# Antibody mutations at the surface of a C_GCAxxG_C_C family protein

The target is a C_GCAxxG_C_C family protein from Kiritimatiellota, possibly a single domain of it.

Target sequence: MEPLKKTEQLIETGFFSDRDFNCAESVLAAANKTYGWELPHDALKLASGFGGGVGGQELLCGALSGGVMALGKLFVQDRAHESNLIKTIIQEYFDLFEKEMGSNECAPLKEMHRTESEGCLQVIQASTRCLDRIVEKYQAQLNGS

Starting antibody Fv, numbered sequentially along each chain: VH: QVQLTESGPGLVAPSQSLSITCTVSGFSVNSEVMHWVRQPPGKGLEWLVVIAGNGNTKYNSALKSRLSISKDNSKSQVFLKMNSLQTDDTAMYYCARMMYMDYWGQGTTLTVSS VL: DIELTQSPATLSVTPGDSVSLSCRASQSISKRLHWYQQKSHESPRLLIKYISQSLSGIPSRFSGSGSGTDFTLSINSVETEDFGMYFCQQSLSFPLTFGGGTKLEIK

In silico complex, binder last:
């Protein structure tokens, strides 16, 4: 059993802030490295559109979108309707994040947590912290672990 | 079960400062957003301040210079400090959690009077 | 700041009537609108979050609807325990703001 802060610890190094990644790209890339997926670059580009709350619209938090992609890869064996597991996992992930950070939408999250020096780093950190907690809780159901 | 309980001095003279405490149980103040909200007698609700689980805060700008919020996770407590009290600060003071405030304390009355 | 305007200020009804309480926002607040009940000498009680999501333990006669800037709390067949104050609240933007309230009272 690895420590609770596996993916969050990678984000804390500042590694992804130097790569001009948006929040969704940062979370997915951190999970990709943490779990050794070696996703091709084209797969990582699937996250790019979710930045700024889905294309800059300040809607759903991009860091949460990246976490949703990571949790899908971790817990879906074949397809969404194979069980209710992935839906339950995502609902709990969003509940944990909203409780800690106050919202799941980009606008209020930026207003409360964004800084000029770090951007949305604290939002990304919270997203990966919640991701790690979910993975620990559901470890027995991990896909192809 | 979730529970919030406010405590404070009750009566305070004008120009003084005070601290009001919210004691919680059933959850961690490190994992949930906490608010202070006040209600003057016979009037509506006014949001004052929020502290997130990570410690970040946001203040109502109308009161920002007089307010501070802090927390002590080991005691499961959130604190509101107010400076330069005036009679129109007389109100019921509530703590609540979450942005849609699913749990509220029972409130503590502050009266600012000579 | 996002201003919430509730109307009417007072609504006098007989138990059994169905009523609608209005909340209008000064700008779009998406789905970030919540409804509270406050009885005399009590703390506010969350009834509905995100326009229409009922909380556990809230009677089914309470329902919410609306979008954007115009929101409604409906009470189907008002009961005597429903009399009191009702507030809307937005959570999209800081400062968080509450409406001025609607008093539901017996006719």
């Amino acid at each position: 059993m690895e420590p609770l802060k596996k993916t969050e610890q990678l984000i804390e190094t500042g590694f992804f802030s130097d790569r001009d990644f948006n929040c969704a790209e940062s979370v997915l890339a951190a999970a990709n490295k943490t779990y050794g997926w070696e996703l091709p670059h084209d797969a990582l580009k699937l996250a790019s559109g979710f930045g700024g709350g889905v294309g800059g619209q300040e809607l759903l938090c991009g860091a949460l979108s990246g976490g949703v992609m990571a949790l899908g890869k971790l817990f879906v064996q074949d397809r969404a309707h194979e069980s209710n597991l992935i839906k339950t996992i995502i609902q709990e992930y969003f509940d944990l994040f909203e409780k800690e950070m106050g919202s799941n939408e980009c606008a209020p999250l930026k207003e409360m947590h964004r800084t000029e020096s770090e951007g949305c780093l604290q939002v990304i950190q919270a997203s990966t912290r919640c991701l790690d907690r979910i993975v620990e809780k559901y470890q027995a159901q991990l896909n192809g672990s | 079960q979730v529970q919030l309980t406010e405590s404070g001095p009750g009566l305070v003279a004008p120009s003084q400062s005070l601290s009001i405490t919210c004691t919680v149980s059933g959850f961690s103040v490190n994992s949930e957003v906490m608010h202070w909200v006040r209600q003057p007698p016979g009037k509506g609700l006014e949001w004052l301040v929020v502290i997130a689980g990570n410690g970040n805060t946001k203040y109502n700008s109308a009161l920002k210079s007089r307010l501070s919020i802090s927390k002590d996770n080991s005691k499961s407590q959130v604190f509101l400090k107010m400076n330069s009290l005036q009679t129109d600060d007389t109100a019921m003071y509530y703590c609540a959690r979450m942005m849609y405030m699913d749990y509220w304390g029972q409130g503590t009355t502050l009266t600012v009077s000579s | 700041d996002i201003e919430l305007t509730q109307s009417p200020a007072t609504l006098s009804v007989t138990p059994g009537d169905s009523v609608s309480l209005s909340c209008r926002a000064s700008q779009s607040i998406s789905k970030r609108l919540h409804w509270y009940q406050q009885k005399s000498h009590e703390s506010p009680r969350l009834l509905i979050k995100y326009i229409s999501q009922s909380l556990s333990g809230i009677p089914s006669r309470f329902s919410g609807s609306g979008s954007g800037t115009d929101f409604t709390l409906s009470i189907n067949s008002v009961e005597t325990e429903d009399f009191g104050m009702y507030f809307c609240q937005q959570s999209l933007s800081f400062p968080l703001t509450f409406g001025g309230g609607t008093k539901l009272e017996i006719k």

All structures and binding outcomes here are computed predictions, with no affinity measurements behind them.

## CDR-H1 and the surrounding loops

The first design carried VH V33A. The valine formed a backbone hydrogen bond with target K99 and rested against target M101. The result was a predicted loss. Alanine kept the backbone bond but no longer reached M101, which VH A52 touched instead. Among other shifts, VL R32 lost its salt bridge to target E98. Valine's branched side chain probably filled space that a methyl group could not.

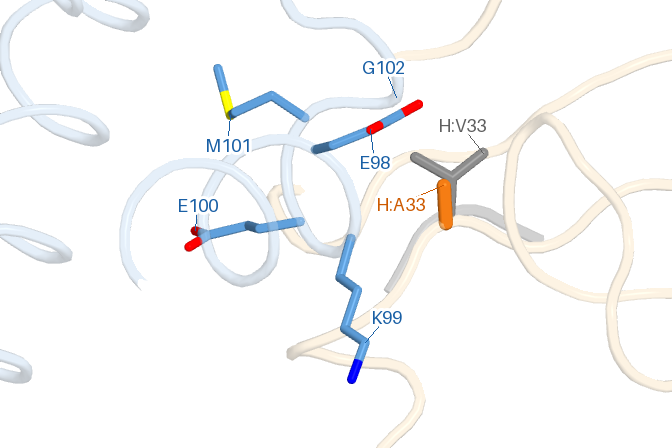
VH V33A near target K99 and M101, with the old side chain gray, the new one orange and target residues blue. Here and below, any dashes link polar atoms that lie close in one sampled model; only those that persist from model to model count as bonds in the text.

Next came VH S31A + VH K58E + VH Y100D. VH S31 made a backbone hydrogen bond with target E100, VH K58 lay against target E111, and VH Y100 grazed target E98. A large predicted loss followed, and the antibody could not be placed reliably. New carboxylates near target glutamates may have been repelled, though no mutation was tested alone.

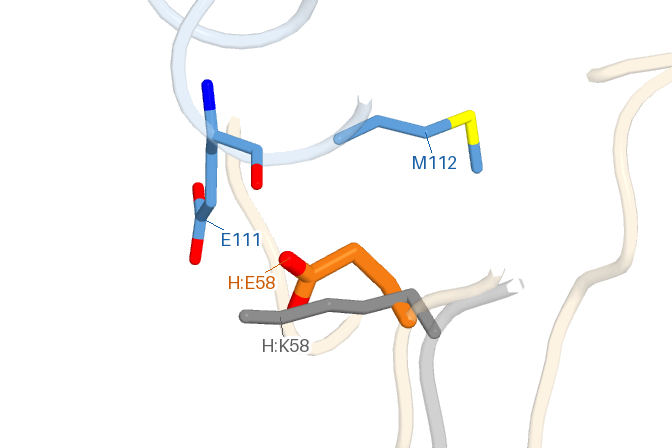
VH K58E beside target E111 and M112.

VH S31F + VH N54I replaced the serine bonded to the backbone of target E100 and an asparagine hydrogen-bonded to target Q122. This too was a large predicted loss, with no dependable binding geometry. Isoleucine cannot make side-chain hydrogen bonds, and phenylalanine is far bulkier than serine, so either could have been responsible.

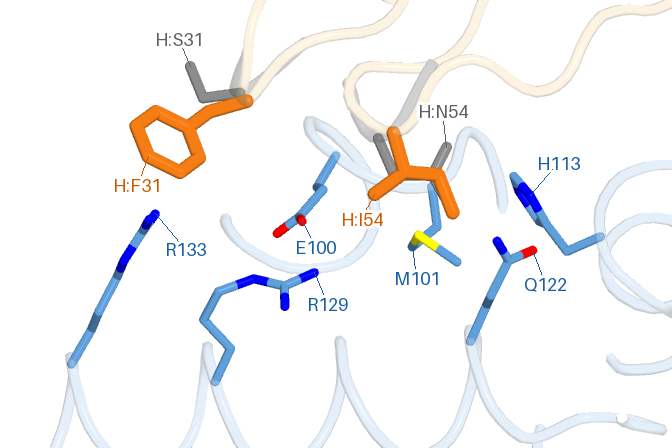
VH N54I and VH S31F near target E100, H113 and Q122.

## CDR-H2 and the polar patch at target H113 and Q122

In the starting design, VH N56 hydrogen-bonded to target H113 and Q122, while VL S93 only brushed target E111. Changing them with VH N56Y + VL S93V brought a large predicted loss and left the complex uncertain. A tyrosine ring plausibly could not reproduce the small amide's bonds, but the valine may have contributed.

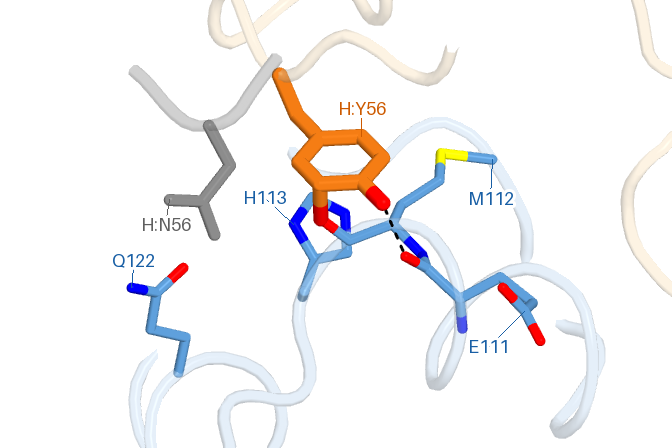
VH N56Y beside target H113 and Q122.

Another design combined VH S31G + VH N54Q + VH T57Q. The original residues respectively bonded to the backbone of target E100, bonded to target Q122 and skimmed target M112. The predicted loss was large, and no trustworthy arrangement emerged. Glutamine retains asparagine's amide, but its extra length may have misplaced it. Glycine could also have loosened CDR-H1.

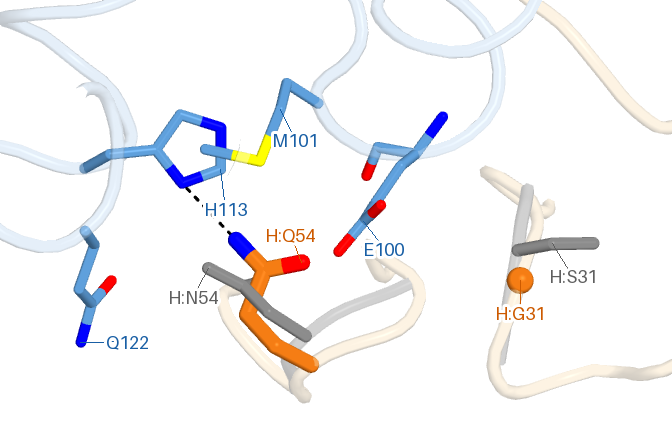
VH N54Q and VH S31G near target E100 and Q122.

VH E32W + VH N54R altered a glutamate lying against target K99 and, again, the asparagine bonded to target Q122. The outcome was a large predicted loss without a settled binding mode. Every design replacing VH N54 had fared badly, suggesting that its short amide mattered, although each also carried other mutations.

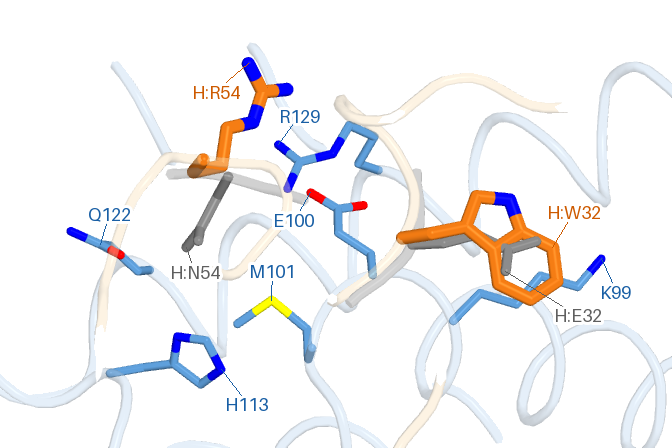
VH N54R and VH E32W near target K99, E100 and Q122.

## The surface from target E98 to M112

The next design was VH V33K + VH I51W + VL R32Q. VH V33 contacted target K99 and M101, and VH I51 lightly touched target M112. VL R32 formed salt bridges with target E98 and E105 and a hydrogen bond with target N104. Together the mutations caused a large predicted loss, leaving no reliable structure. Burying a lysine, crowding in a tryptophan and removing a positive charge from an acidic patch were all possible causes.

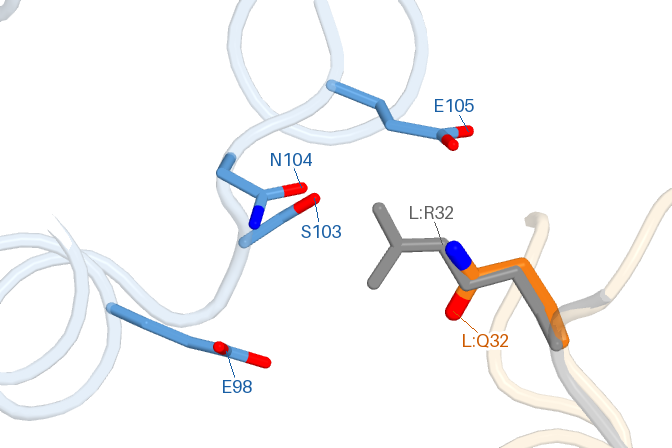
VL R32Q near target E98, N104 and E105, with the variant laid onto the earlier design's pose.

VH M99Y changed a CDR-H3 methionine that sat against target G102. Alone, it produced a large predicted loss and an uncertain complex. Glycine lets a partner approach the backbone closely, and a broad, rigid ring probably did not fit there.

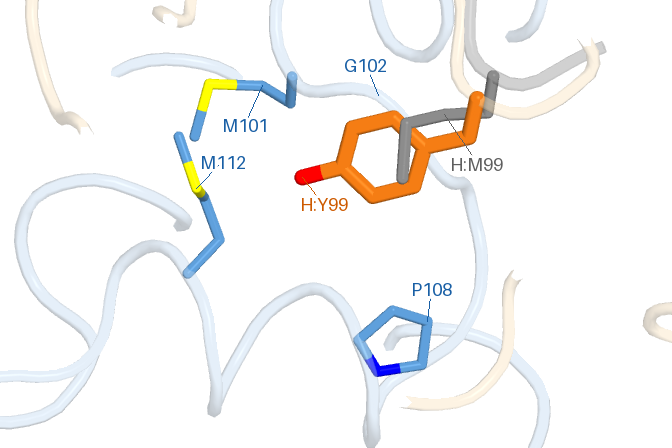
VH M99Y beside target M101, G102 and P108.

VH A52 and VL F94 both contacted target M112, and the phenylalanine also lay against target E111. With VH A52I + VL F94H, the predicted loss was large and the antibody's position unresolved. Added bulk at the alanine or added polarity at the phenylalanine may have spoiled the hydrophobic fit around M112.

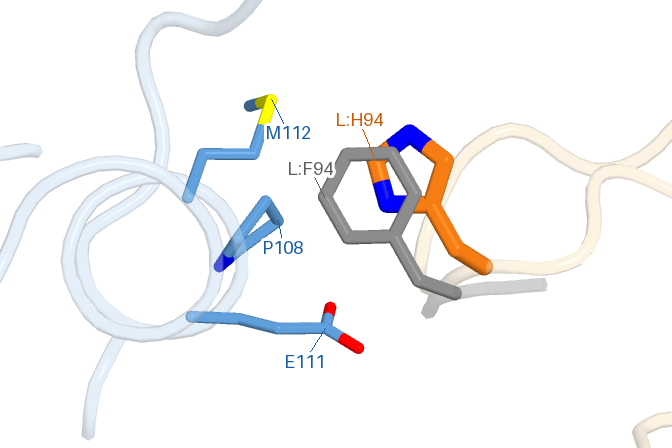
VL F94H near target P108, E111 and M112.

## Around target K99 and D95

VH E32Y, still on the starting design, replaced the glutamate resting against target K99. It gave a predicted gain and became the best design so far. Tyrosine lay against the same lysine, so the contacts alone did not explain the gain. Its ring may have covered the lysine's hydrocarbon stem better, or removing a negative charge may have suited this largely acidic surface.

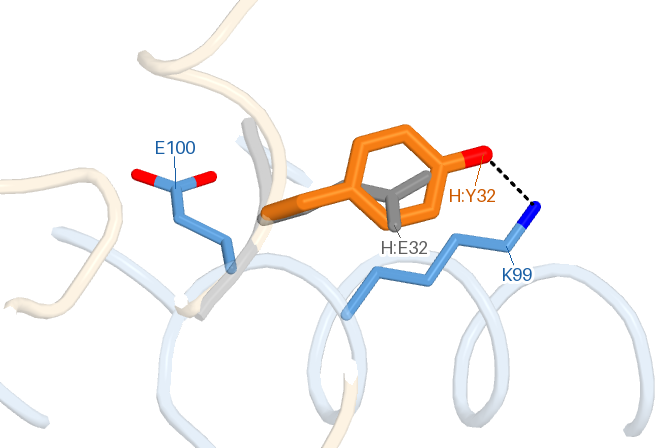
VH E32Y beside target K99 and E100.

Onto that design went VH M98R + VL S93R. The methionine contacted target K99, while the serine had no stable partner. A further predicted gain made this the best design so far. VH R98 formed a salt bridge with target D95, and VL R93 formed salt bridges with target E58 and E111. VL F94 added contact with target P108 and a backbone hydrogen bond to E111, while VH K58 lost its hold on E111. Charge complementarity was a likely reason, though the arginines' contributions could not be separated.

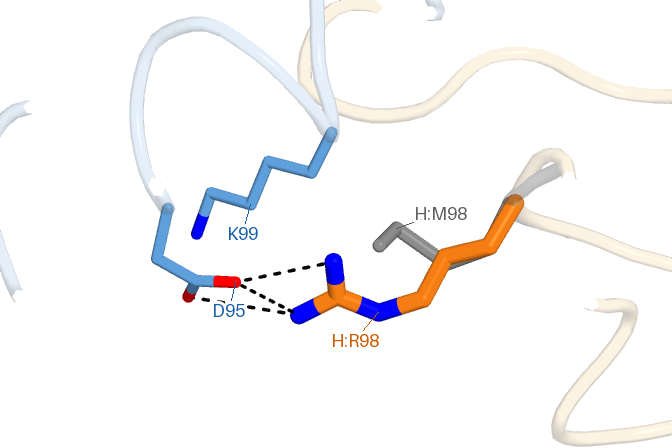
VH M98R beside target D95 and K99.

VH V33F enlarged the valine, which now touched target M101 and G102 while bonding to the backbone of target K99. Against the best design so far, this was a large predicted loss with no credible placement. Since alanine had also done worse, the site appeared to be a snug, valine-sized space.

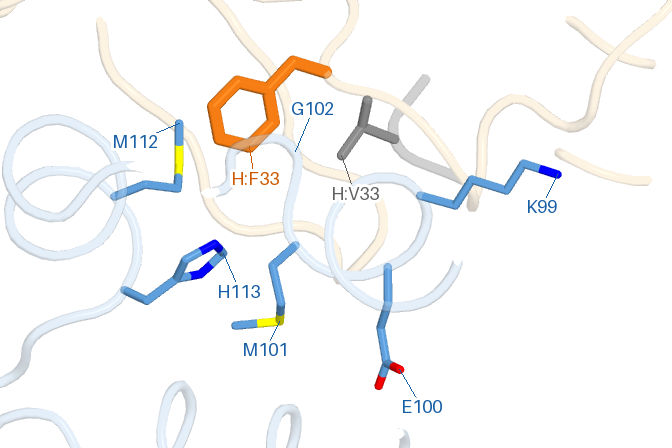
VH V33F among target K99, M101, G102 and M112.

## CDR-H3 and the acidic rim

VH S31D + VH M99I changed a serine that by now only grazed target K99 and E100, and the methionine against target G102. Predicted binding stayed about level, and neither mutation was kept. Aspartate remained peripheral, also brushing target R133, while isoleucine contacted target E98 as well as G102. Some contacts appeared elsewhere, but the salt bridges from VL R32 to target E98 and VL R93 to target E58 vanished. Compact isoleucine seemed to fit where tyrosine had not.

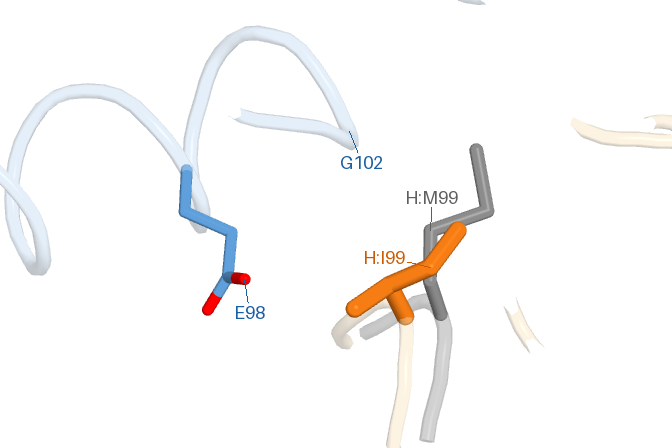
VH M99I beside target E98 and G102.

VH K58A shortened a lysine left with only glancing contact to target E111 and M112. There was no appreciable predicted change, so the best design so far stood. Alanine just skimmed M112. VH N54 gained a hydrogen bond to target H113, while VL R93 and VL F94 lost their bonds to E111. The lysine was apparently dispensable in this background.

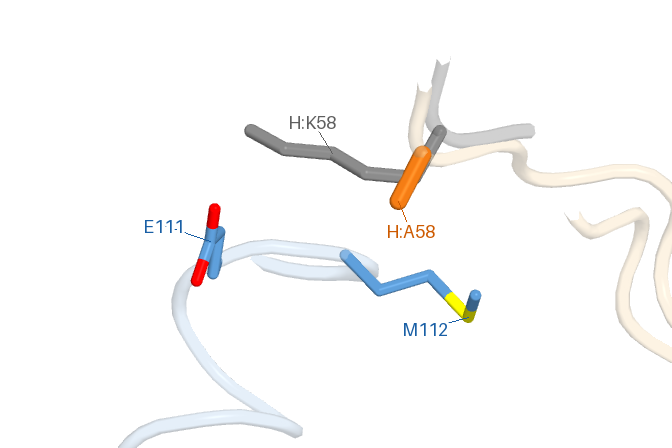
VH K58A beside target E111 and M112.

VH K58A + VH M99I + VL R32K then changed that lysine, the methionine against target G102, and the arginine salt-bridged to target E98 and E105. The combination yielded a predicted gain and became the best design so far. VH A58 stayed marginal, and VH I99 lay along target E98, G102 and S103. VL K32 kept the salt bridge to E105 and hydrogen-bonded to target N104, but did not bridge to E98.

Elsewhere, VH N54 bonded to target H113, VH R98 contacted target K99 and VL L92 contacted E105, while VL R93 lost its salt bridges. The VH mutations had each appeared in neutral designs, which made VL R32K a candidate cause, but the mutations may have worked only together.

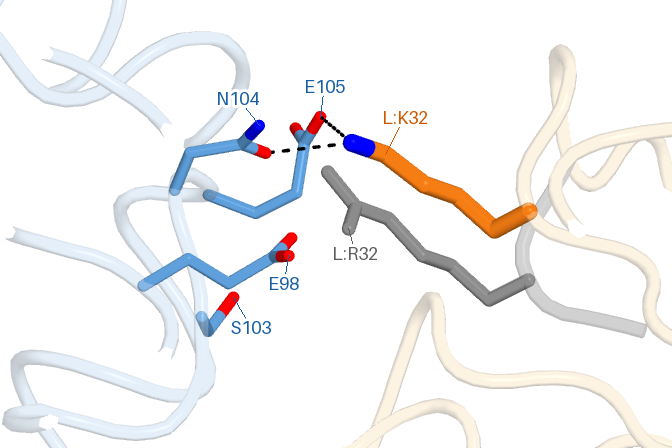
VL R32K beside target E98, S103, N104 and E105.

From there, VH R98L + VL L92M replaced the arginine that bridged to target D95 and touched target K99, along with the leucine against target E105. A predicted loss resulted, and the pair was dropped. VH L98 still touched K99 and VL M92 still touched E105, but the D95 salt bridge was gone. That missing charge pair was the likeliest explanation, though it was not isolated.

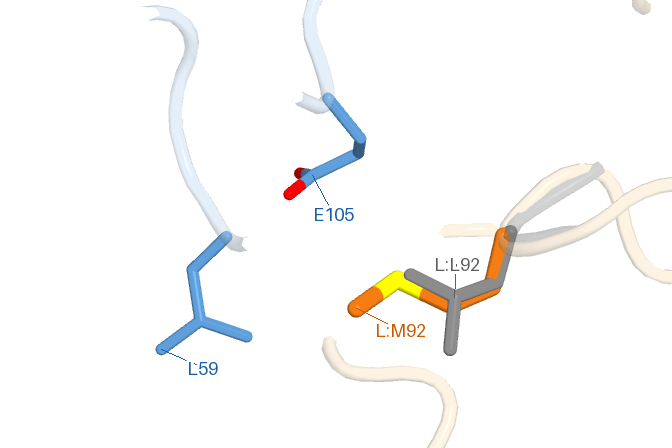
VL L92M near target L59 and E105.

VH T57A + VH M101F changed a threonine at the fringe of target E111 and M112, and a methionine with no stable target contact. The prediction was essentially unchanged, and neither was carried forward. Alanine stayed at the fringe, and phenylalanine found no steady partner. CDR-H3 gained bonds to target D95 and E98, while VH G53, VL K32 and VL Y50 lost hydrogen bonds, perhaps an even trade.

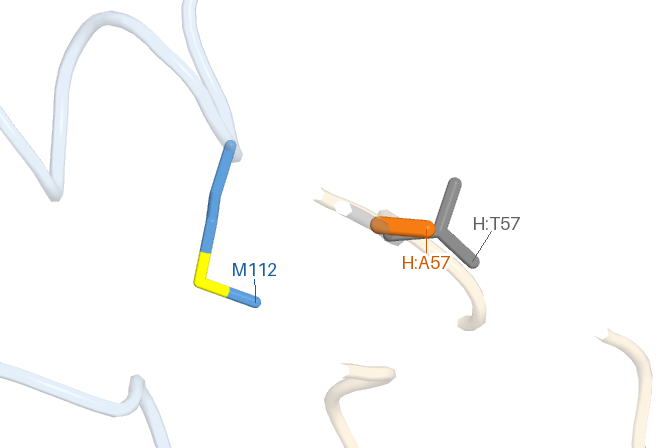
VH T57A beside target M112.

## The whole interface

The best design overall carried VH E32Y + VH K58A + VH M98R + VH M99I + VL R32K + VL S93R. It showed a large predicted gain over the start, with a confidently modelled interface.

Final sequence: VH: QVQLTESGPGLVAPSQSLSITCTVSGFSVNSYVMHWVRQPPGKGLEWLVVIAGNGNTAYNSALKSRLSISKDNSKSQVFLKMNSLQTDDTAMYYCARRIYMDYWGQGTTLTVSS VL: DIELTQSPATLSVTPGDSVSLSCRASQSISKKLHWYQQKSHESPRLLIKYISQSLSGIPSRFSGSGSGTDFTLSINSVETEDFGMYFCQQSLRFPLTFGGGTKLEIK

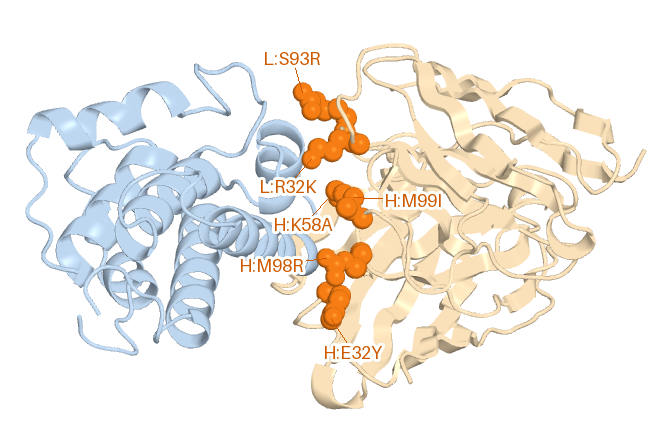
The final complex, with the target pale blue, the antibody pale orange and side chains that differ from the start as orange spheres.

The predictions favor a close hydrophobic fit in the middle of this site. That means valine at VH 33 against target M101 and G102, and an aliphatic residue such as isoleucine at VH 99. Target M112 is covered by VH V50, VH A52 and VL F94, and target K99 prefers tyrosine to glutamate at VH 32.

Around this core, the favored design keeps backbone hydrogen bonds from VH V33 to target K99 and VH G53 to target E100, with short amides at VH 54 and 56 for target H113 and Q122. Positive side chains meet the acidic edge: VH R98 pairs with target D95, and VL K32 with target E105. VH Y100 and VL Y50 add hydrogen bonds to target D95 and E98, respectively. VL R93 ends up against target A107 without its salt bridges, so the value of its charge is less certain.

The predictions argue most directly against aromatic rings at VH 33 or 99 and against shrinking VH 33. More tentatively, since the evidence comes from combined mutations, they disfavor replacing the CDR-H2 asparagines, disturbing the residues around target M112, removing the positive charge at VH 98 or VL 32, and placing acidic side chains opposite target E98 or E111.